Q: The target is the sce7726 family protein from Vibrio parahaemolyticus.

Target sequence: MKEYRNEYVYKNAIAEKIVKGRHKMANVAYFTEFRVRKTIADCVVVNGCSTAYEIKTEFDTFYRLKHQLESYRQVFEKVNIVVPESKLSKLKREVDDSIGILVLTNRYTFEEVQPSSIHTDSLKHNLVFDCLNKNEIFDI

Starting minibinder: SKKAKAKNIKNFLKLTLRAVMYVKSPKEFEKFLKRFKKTFKKLFGESEEDIKILNRDVKRFTRRYRRLN

The predicted pose of the binder on its target:
């Protein structure tokens, strides 16, 4: 029943708990499936900082994670990875301390295991426009 | 819908306002504004109402850039 949760469970939790529950909706920009070159960030939230959220469910591997993180750091100020508890130990071995780690608990709440840091060294402000020229991200 | 378009313009602005914080020179800022105007028009249109919104947004970028530089 709750053994494996698909990506939609995680996206709904982000929308409900982070976007709606932590922010005033009038002041938040929210994007899903935000393409950055050949990678796709699952969720992006802009409220004071631009933050990408990458979901790695029980079904996912970390094979592409390094490339995804390098890509997202060129556009977004903060990057968080969202995982179930079962993947936490492996994830900690894969990322440095600047990458945020959120666990979606079995009680459908987020536990912040590691906060994300603002990381601007790799930011390419012109790349934002390359990403935004793709119309599919403005479906909301 | 008109409501969805307004939301999309707001989201576009919020993300690009973060990006302008990392523009370091007047020459880069001119290029930023050129890219913003071109992208805005492609995504949202060029009606007189659209251009009024665009010009308002350009003023916000200019004020933000001057504060930071």
């Amino acid at each position: 029943m709750k053994e494996y949760r698909n990506e939609y469970v995680y996206k709904n939790a982000i929308a409900e708990k982070i976007v709606k529950g932590r922010h005033k909706m009038a002041n938040v920009a929210y994007f899903t499936e935000f393409r950055v070159r050949k990678t796709i960030a699952d969720c992006v939230v802009v409220n004071g900082c631009s933050t990408a959220y990458e979901i790695k469910t029980e079904f996912d591997t970390f094979y592409r994670l390094k490339h995804q993180l390098e890509s997202y750091r060129q556009v977004f100020e903060k990057v968080n990875i969202v995982v179930p508890e079962s993947k936490l130990s492996k994830l900690k071995r894969e990322v440095d301390d600047s990458i945020g780690i959120l666990v979606l608990t079995n009680r459908y709440t987020f536990e912040e295991v590691q906060p994300s840091s603002i990381h601007t060294d790799s930011l390419k402000h012109n790349l934002v426009f390359d990403c935004l020229n793709k119309n599919e991200i403005f479906d909301i | 819908s008109k409501k969805a378009k307004a939301k999309n313009i707001k989201n576009f602005l919020k993300l690009t306002l973060r990006a302008v914080m990392y523009v370091k020179s007047p020459k880069e800022f001119e290029k930023f504004l050129k890219r913003f105007k071109k992208t805005f028009k492609k995504l949202f249109g060029e009606s007189e109402e659209d251009i009024k919104i665009l010009n308002r947004d350009v003023k916000r970028f200019t004020r933000r850039y001057r504060r930071l530089n």

A: All structures and effects here are computed, not measured.

Q: Classify the binder variant R18Q+K42Q+L43Q, written R18→Q + K42→Q + L43→Q, by its predicted effect on affinity.

A: Strongly affinity-reducing. In helix 1, Q18 keeps the hydrogen bond to target G48's backbone, but arginine's salt bridge to target E77 becomes a hydrogen bond. In helix 2, Q42 loses a faint contact with target N133, Q43 still meets target F138, and T39 leaves target F129. The lost charge may matter, though the mutations act together.

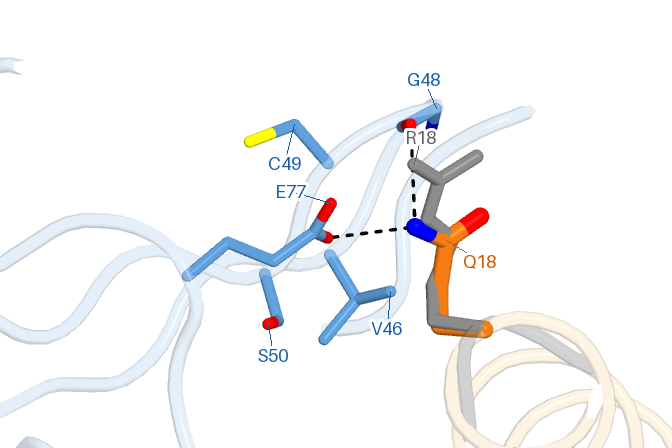
R18→Q near target G48, C49 and E77, with the old side chain gray, the new one orange and target residues blue. Only one of the repeated predictions is pictured each time, with dashes for its possible hydrogen bonds; the description keeps to bonds found in a majority of the models.

Q: Is T39→S predicted to be deleterious to binding?

A: No, it is about neutral. This helix 2 position trades packing against target F129 for a hydrogen bond to target N133, perhaps an even exchange. The parent sequence stays.

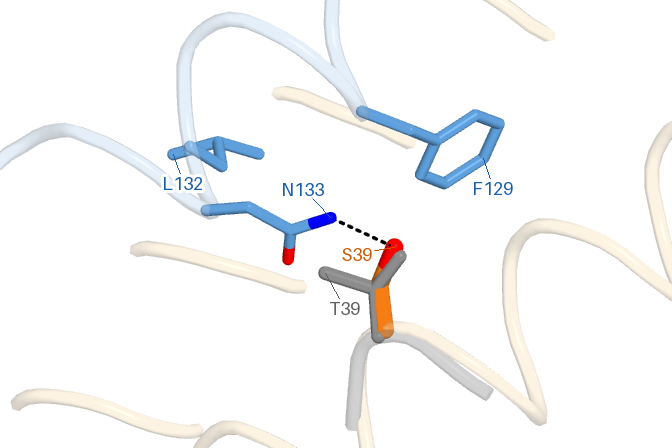
T39→S beside target F129, L132 and N133.

Q: Would N8→L + V23→L + F32→I be expected to tighten or loosen the grip?

A: Loosen it greatly, leaving no reliable pose. In the parent, N8 in helix 1 touches target F138, V23 in the loop meets target H125, and F32 in helix 2 lies against target F129. Any of these could be responsible.

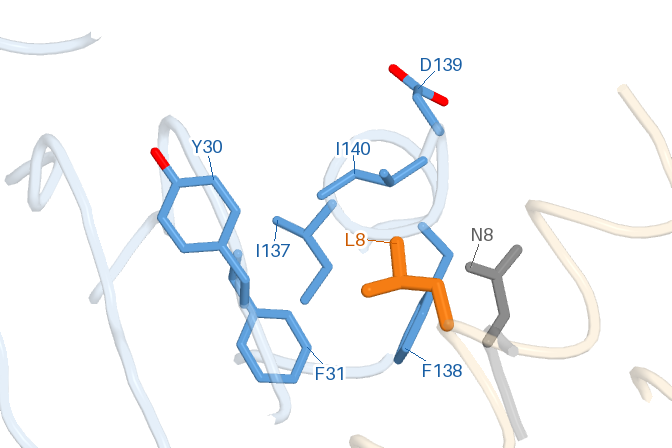
N8→L, overlaid on the parent's pose, near target F31 and F138.

Q: Good or bad for predicted binding: F12→L + F32→M + K42→P?

A: Very bad; the placement becomes uncertain. The binder gives up aromatic rings that rest on target L132 and F129, and proline may disrupt helix 2 where K42 grazes target N133. The causes cannot be separated.

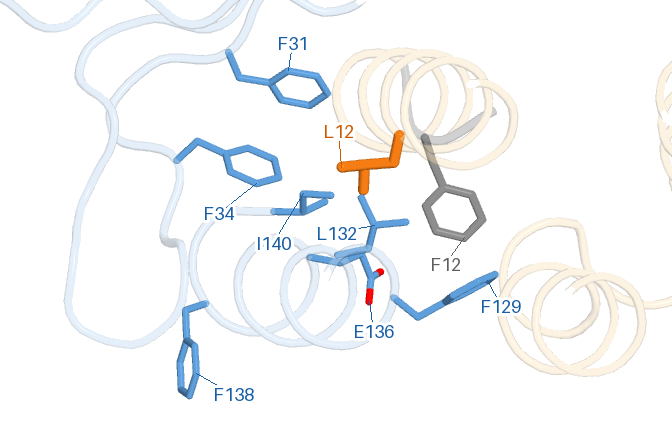
F12→L among target F129, L132 and F138.

Q: How is A4→I classified for predicted affinity?

A: Strongly affinity-reducing, without a dependable pose. A4, early in helix 1, has no lasting contact with the target, so the contacts do not explain this.

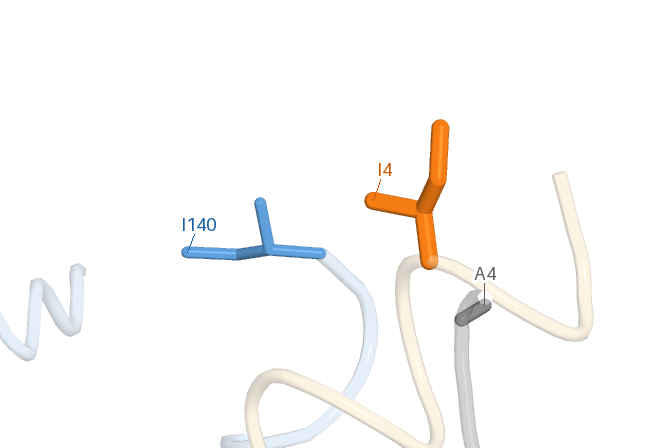
A4→I, overlaid on the parent's pose, near target I140.

Q: Is Y22→W expected to harm binding?

A: No, it is roughly neutral. Tyrosine, late in helix 1, hydrogen-bonds to target E77 and packs against target T120 and L123. Tryptophan gives up that bond and T120 but reaches target V75, K124, H125 and V128, so wider packing may compensate. The parent sequence is retained.

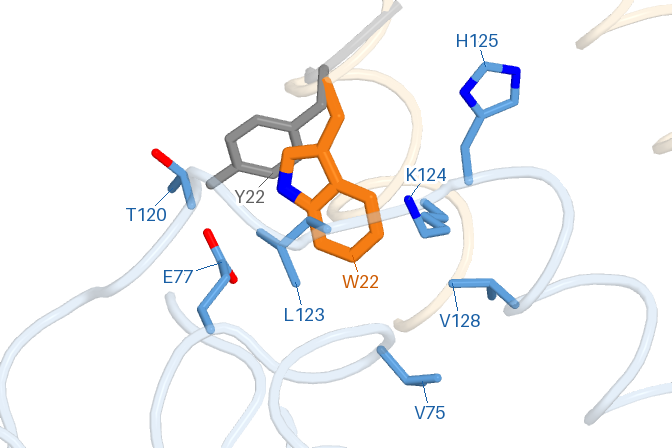
Y22→W among target V75, E77, L123 and H125.

Q: Would F44→Q tighten or loosen the modelled grip?

A: Loosen it sharply, with no trustworthy pose. F44 in helix 2 only brushes target F138, which hardly explains the drop. Its ring might instead support the binder's own fold.

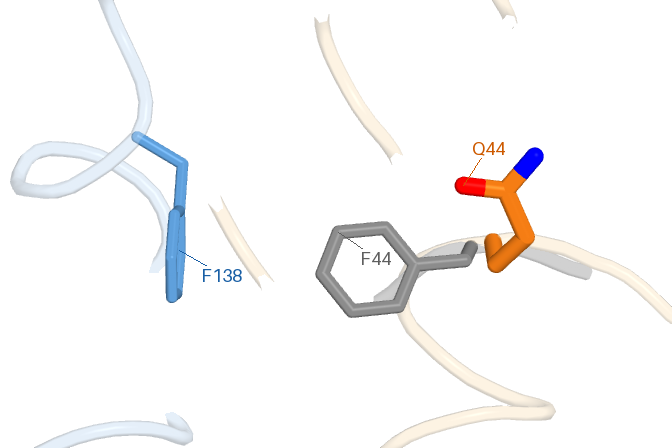
F44→Q, overlaid on the parent's pose, near target F138.

Q: Good or bad for computed binding: K7→W + L15→F + T16→L?

A: Very bad; the binder finds no convincing position. In the parent's helix 1, K7 has no stable partner, L15 nestles among target F31, F34, V128 and L132, and T16 meets target F129. Larger side chains may crowd this hydrophobic patch, but no mutation is tested alone.

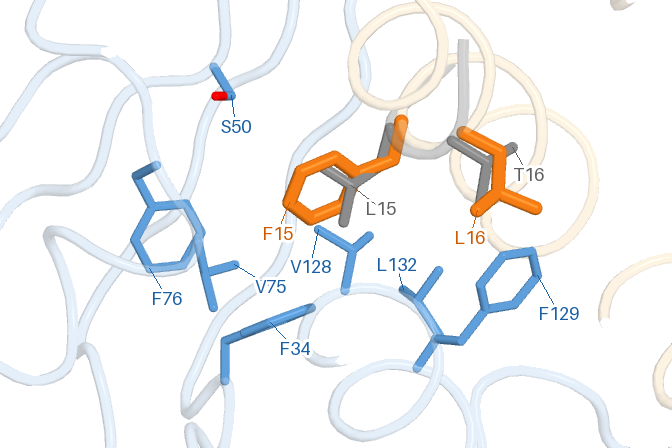
L15→F and T16→L near target F34, V128, F129 and L132.

Q: Classify the predicted effect of F36→V on affinity.

A: Strongly affinity-reducing, and the pose is unresolved. F36 in helix 2 packs against target F129. Valine is probably too short to replace that ring-to-ring contact, and it also suits helices less well.

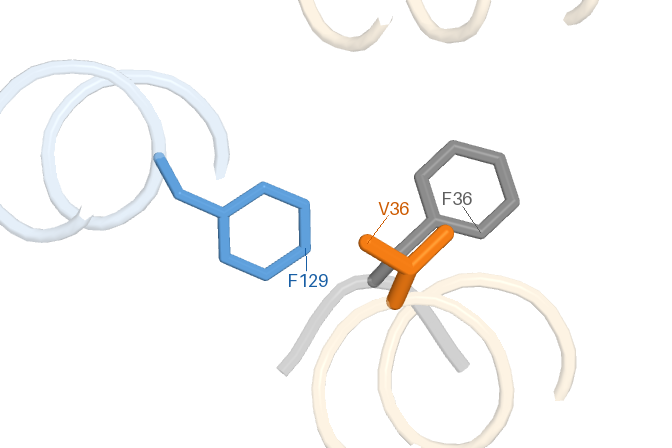
F36→V beside target F129.

Q: Is N11→R + K14→R + R18→M deleterious in the prediction?

A: Yes, severely, and no pose is well supported. Along the parent's helix 1, N11 touches target A29 and F31, K14 hydrogen-bonds to target N27's backbone, and R18 pairs with target E77. Methionine cannot form that salt bridge, though the new arginines may also contribute.

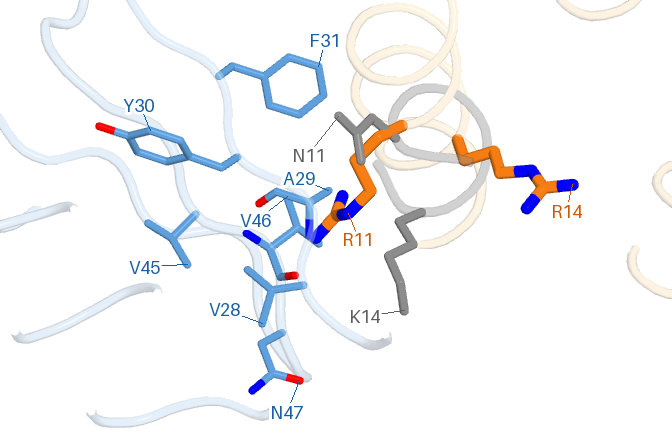
N11→R and K14→R, overlaid on the parent's pose, near target V28, A29 and F31.

Q: Should L15→V + Y22→R + L43→Y tighten or loosen the predicted grip?

A: Loosen it greatly, leaving the arrangement in doubt. The design shortens L15 in the target's hydrophobic patch, removes Y22's ring beside target E77 and L123, and enlarges L43 against target F138. Their separate effects are unknown.

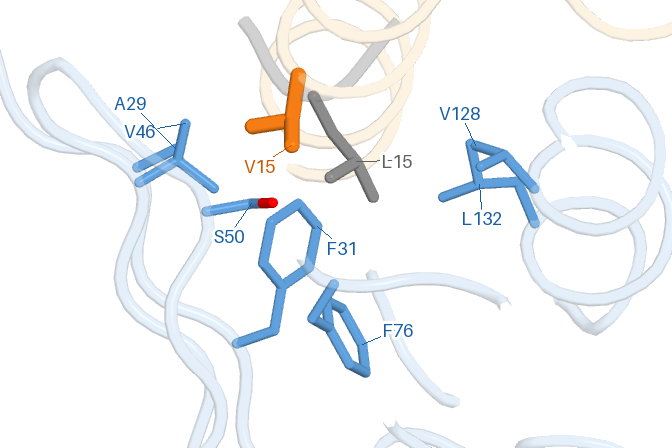
L15→V, overlaid on the parent's pose, near target F31, V128 and L132.

Q: Good or bad for expected binding: A4→R + N11→S + K31→S?

A: Good, and this becomes the parent sequence. Like A4, R4 has no lasting partner. S11 keeps target F31 but releases target A29, while S31 in helix 2 grazes target H125 and N126, where lysine made no regular contact. Binder F32 gains target H125 and binder K42 settles against target N133, although helix 1 sheds some contacts. Smaller side chains may let the helices seat differently, but no single mutation can take the credit.

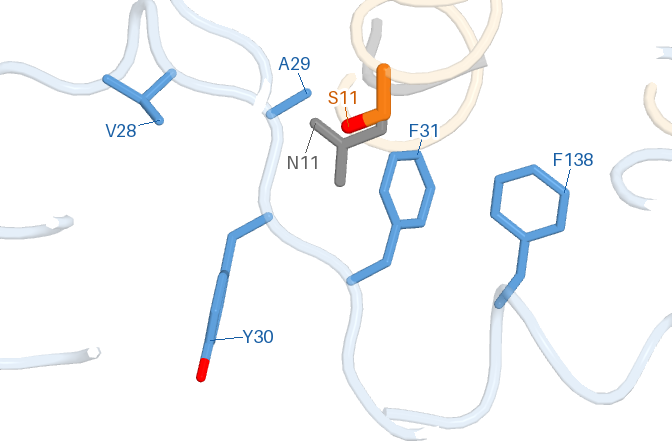
N11→S near target A29 and F31.

Q: How does R18→Q alone classify for predicted affinity?

A: Affinity-reducing. Glutamine hydrogen-bonds to target E77 and G48's backbone but lacks arginine's salt bridge and its packing, including against target C49. Binder L15 also trades target V46 and F76 for F31. This suggests the long, charged side chain is valuable here.

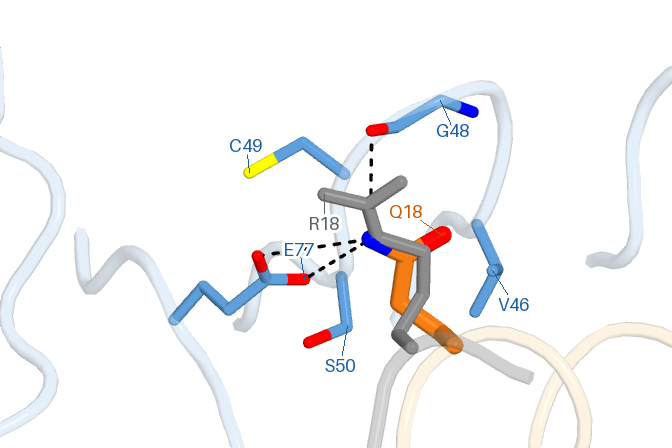
R18→Q near target G48, C49 and E77.

Q: Is K14→L predicted to impair binding?

A: Yes, badly. Lysine lies along target N27, V28 and A29 and hydrogen-bonds to N27's backbone. Leucine's side chain cannot make that bond and holds no contact. The pose shifts, with binder N8, S11 and F12 leaving target F138, F31 and F129 respectively, despite new contacts early in helix 1. K14 appears to be an anchor.

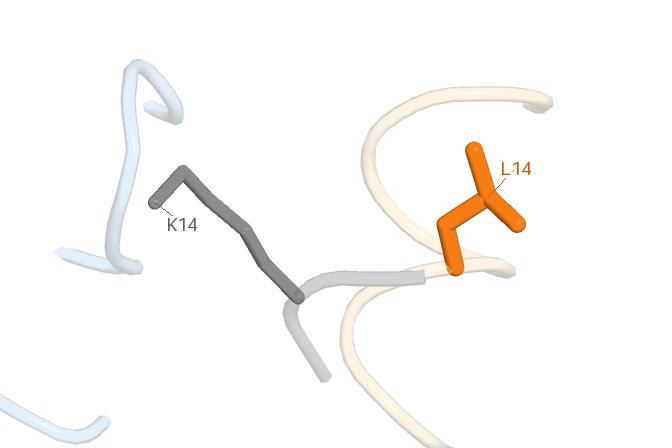
K14→L, with the old binder overlaid on the new pose and no target residue near enough to draw.

Q: Would Y22→H tighten or loosen the computed grip?

A: Tighten it, so this is the new parent sequence. Histidine preserves the hydrogen bond to target E77 and the packing against target T120 and L123, while binder R18 additionally reaches target S50. The smaller ring may fit more comfortably, though such similar contacts explain little.

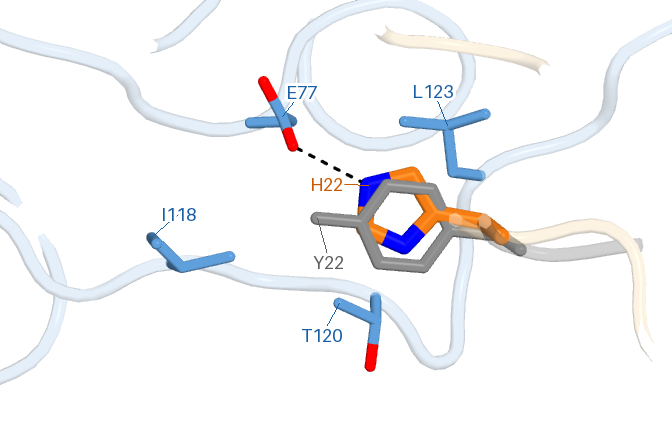
Y22→H beside target E77, T120 and L123.

Q: Good or bad for modelled binding: A19→T?

A: Very bad. Threonine touches target V128 just as alanine does, but binder K14, L15 and R18 lose target A29, F76 and S50 respectively. Its branched side chain may nudge helix 1 out of place.

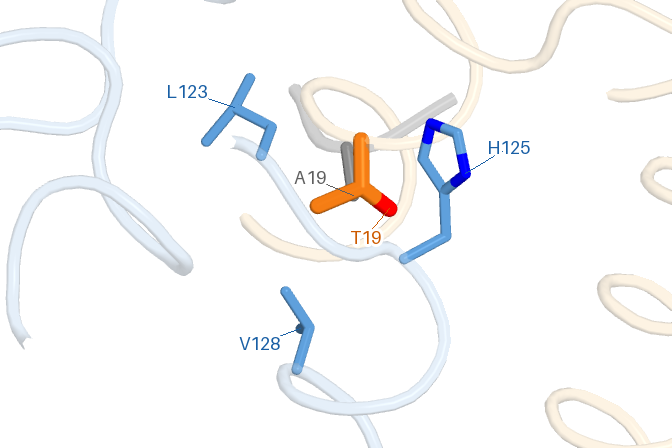
A19→T near target L123, H125 and V128.

Q: Which design is best overall?

A: The one carrying A4→R + N11→S + Y22→H + K31→S. It is predicted to bind far better than the start, with a confidently modelled interface. Here R4 touches target D139 and S31 hydrogen-bonds to target H125.

Final sequence: SKKRKAKNIKSFLKLTLRAVMHVKSPKEFESFLKRFKKTFKKLFGESEEDIKILNRDVKRFTRRYRRLN

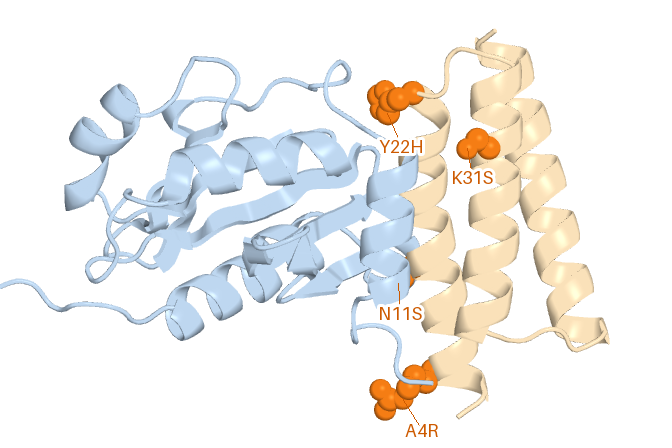
The final complex, with the target pale blue, the binder pale orange and side chains differing from the start as orange spheres.

Q: What does this target want from a binder?

A: The predictions favor a hydrophobic center with polar anchors. Binder L15 sits among target F34, V46, F76, V128 and L132, while binder F12, F32 and F36 gather around target F129. Of these, only F36 is tested alone.

They also favor lysine at binder position 14 for target N27's backbone, arginine at 18 for target E77, small alanine at 19, and histidine over tyrosine or tryptophan at 22. Position 39 tolerates serine, and the serines at 11 and 31 are supported only together with R4. Binder R35 forms a salt bridge with target D130 but is untested.

The predictions argue against removing the charge at binder position 14 or 18, adding branched bulk at 4 or 19, and giving up the ring at 36 or 44.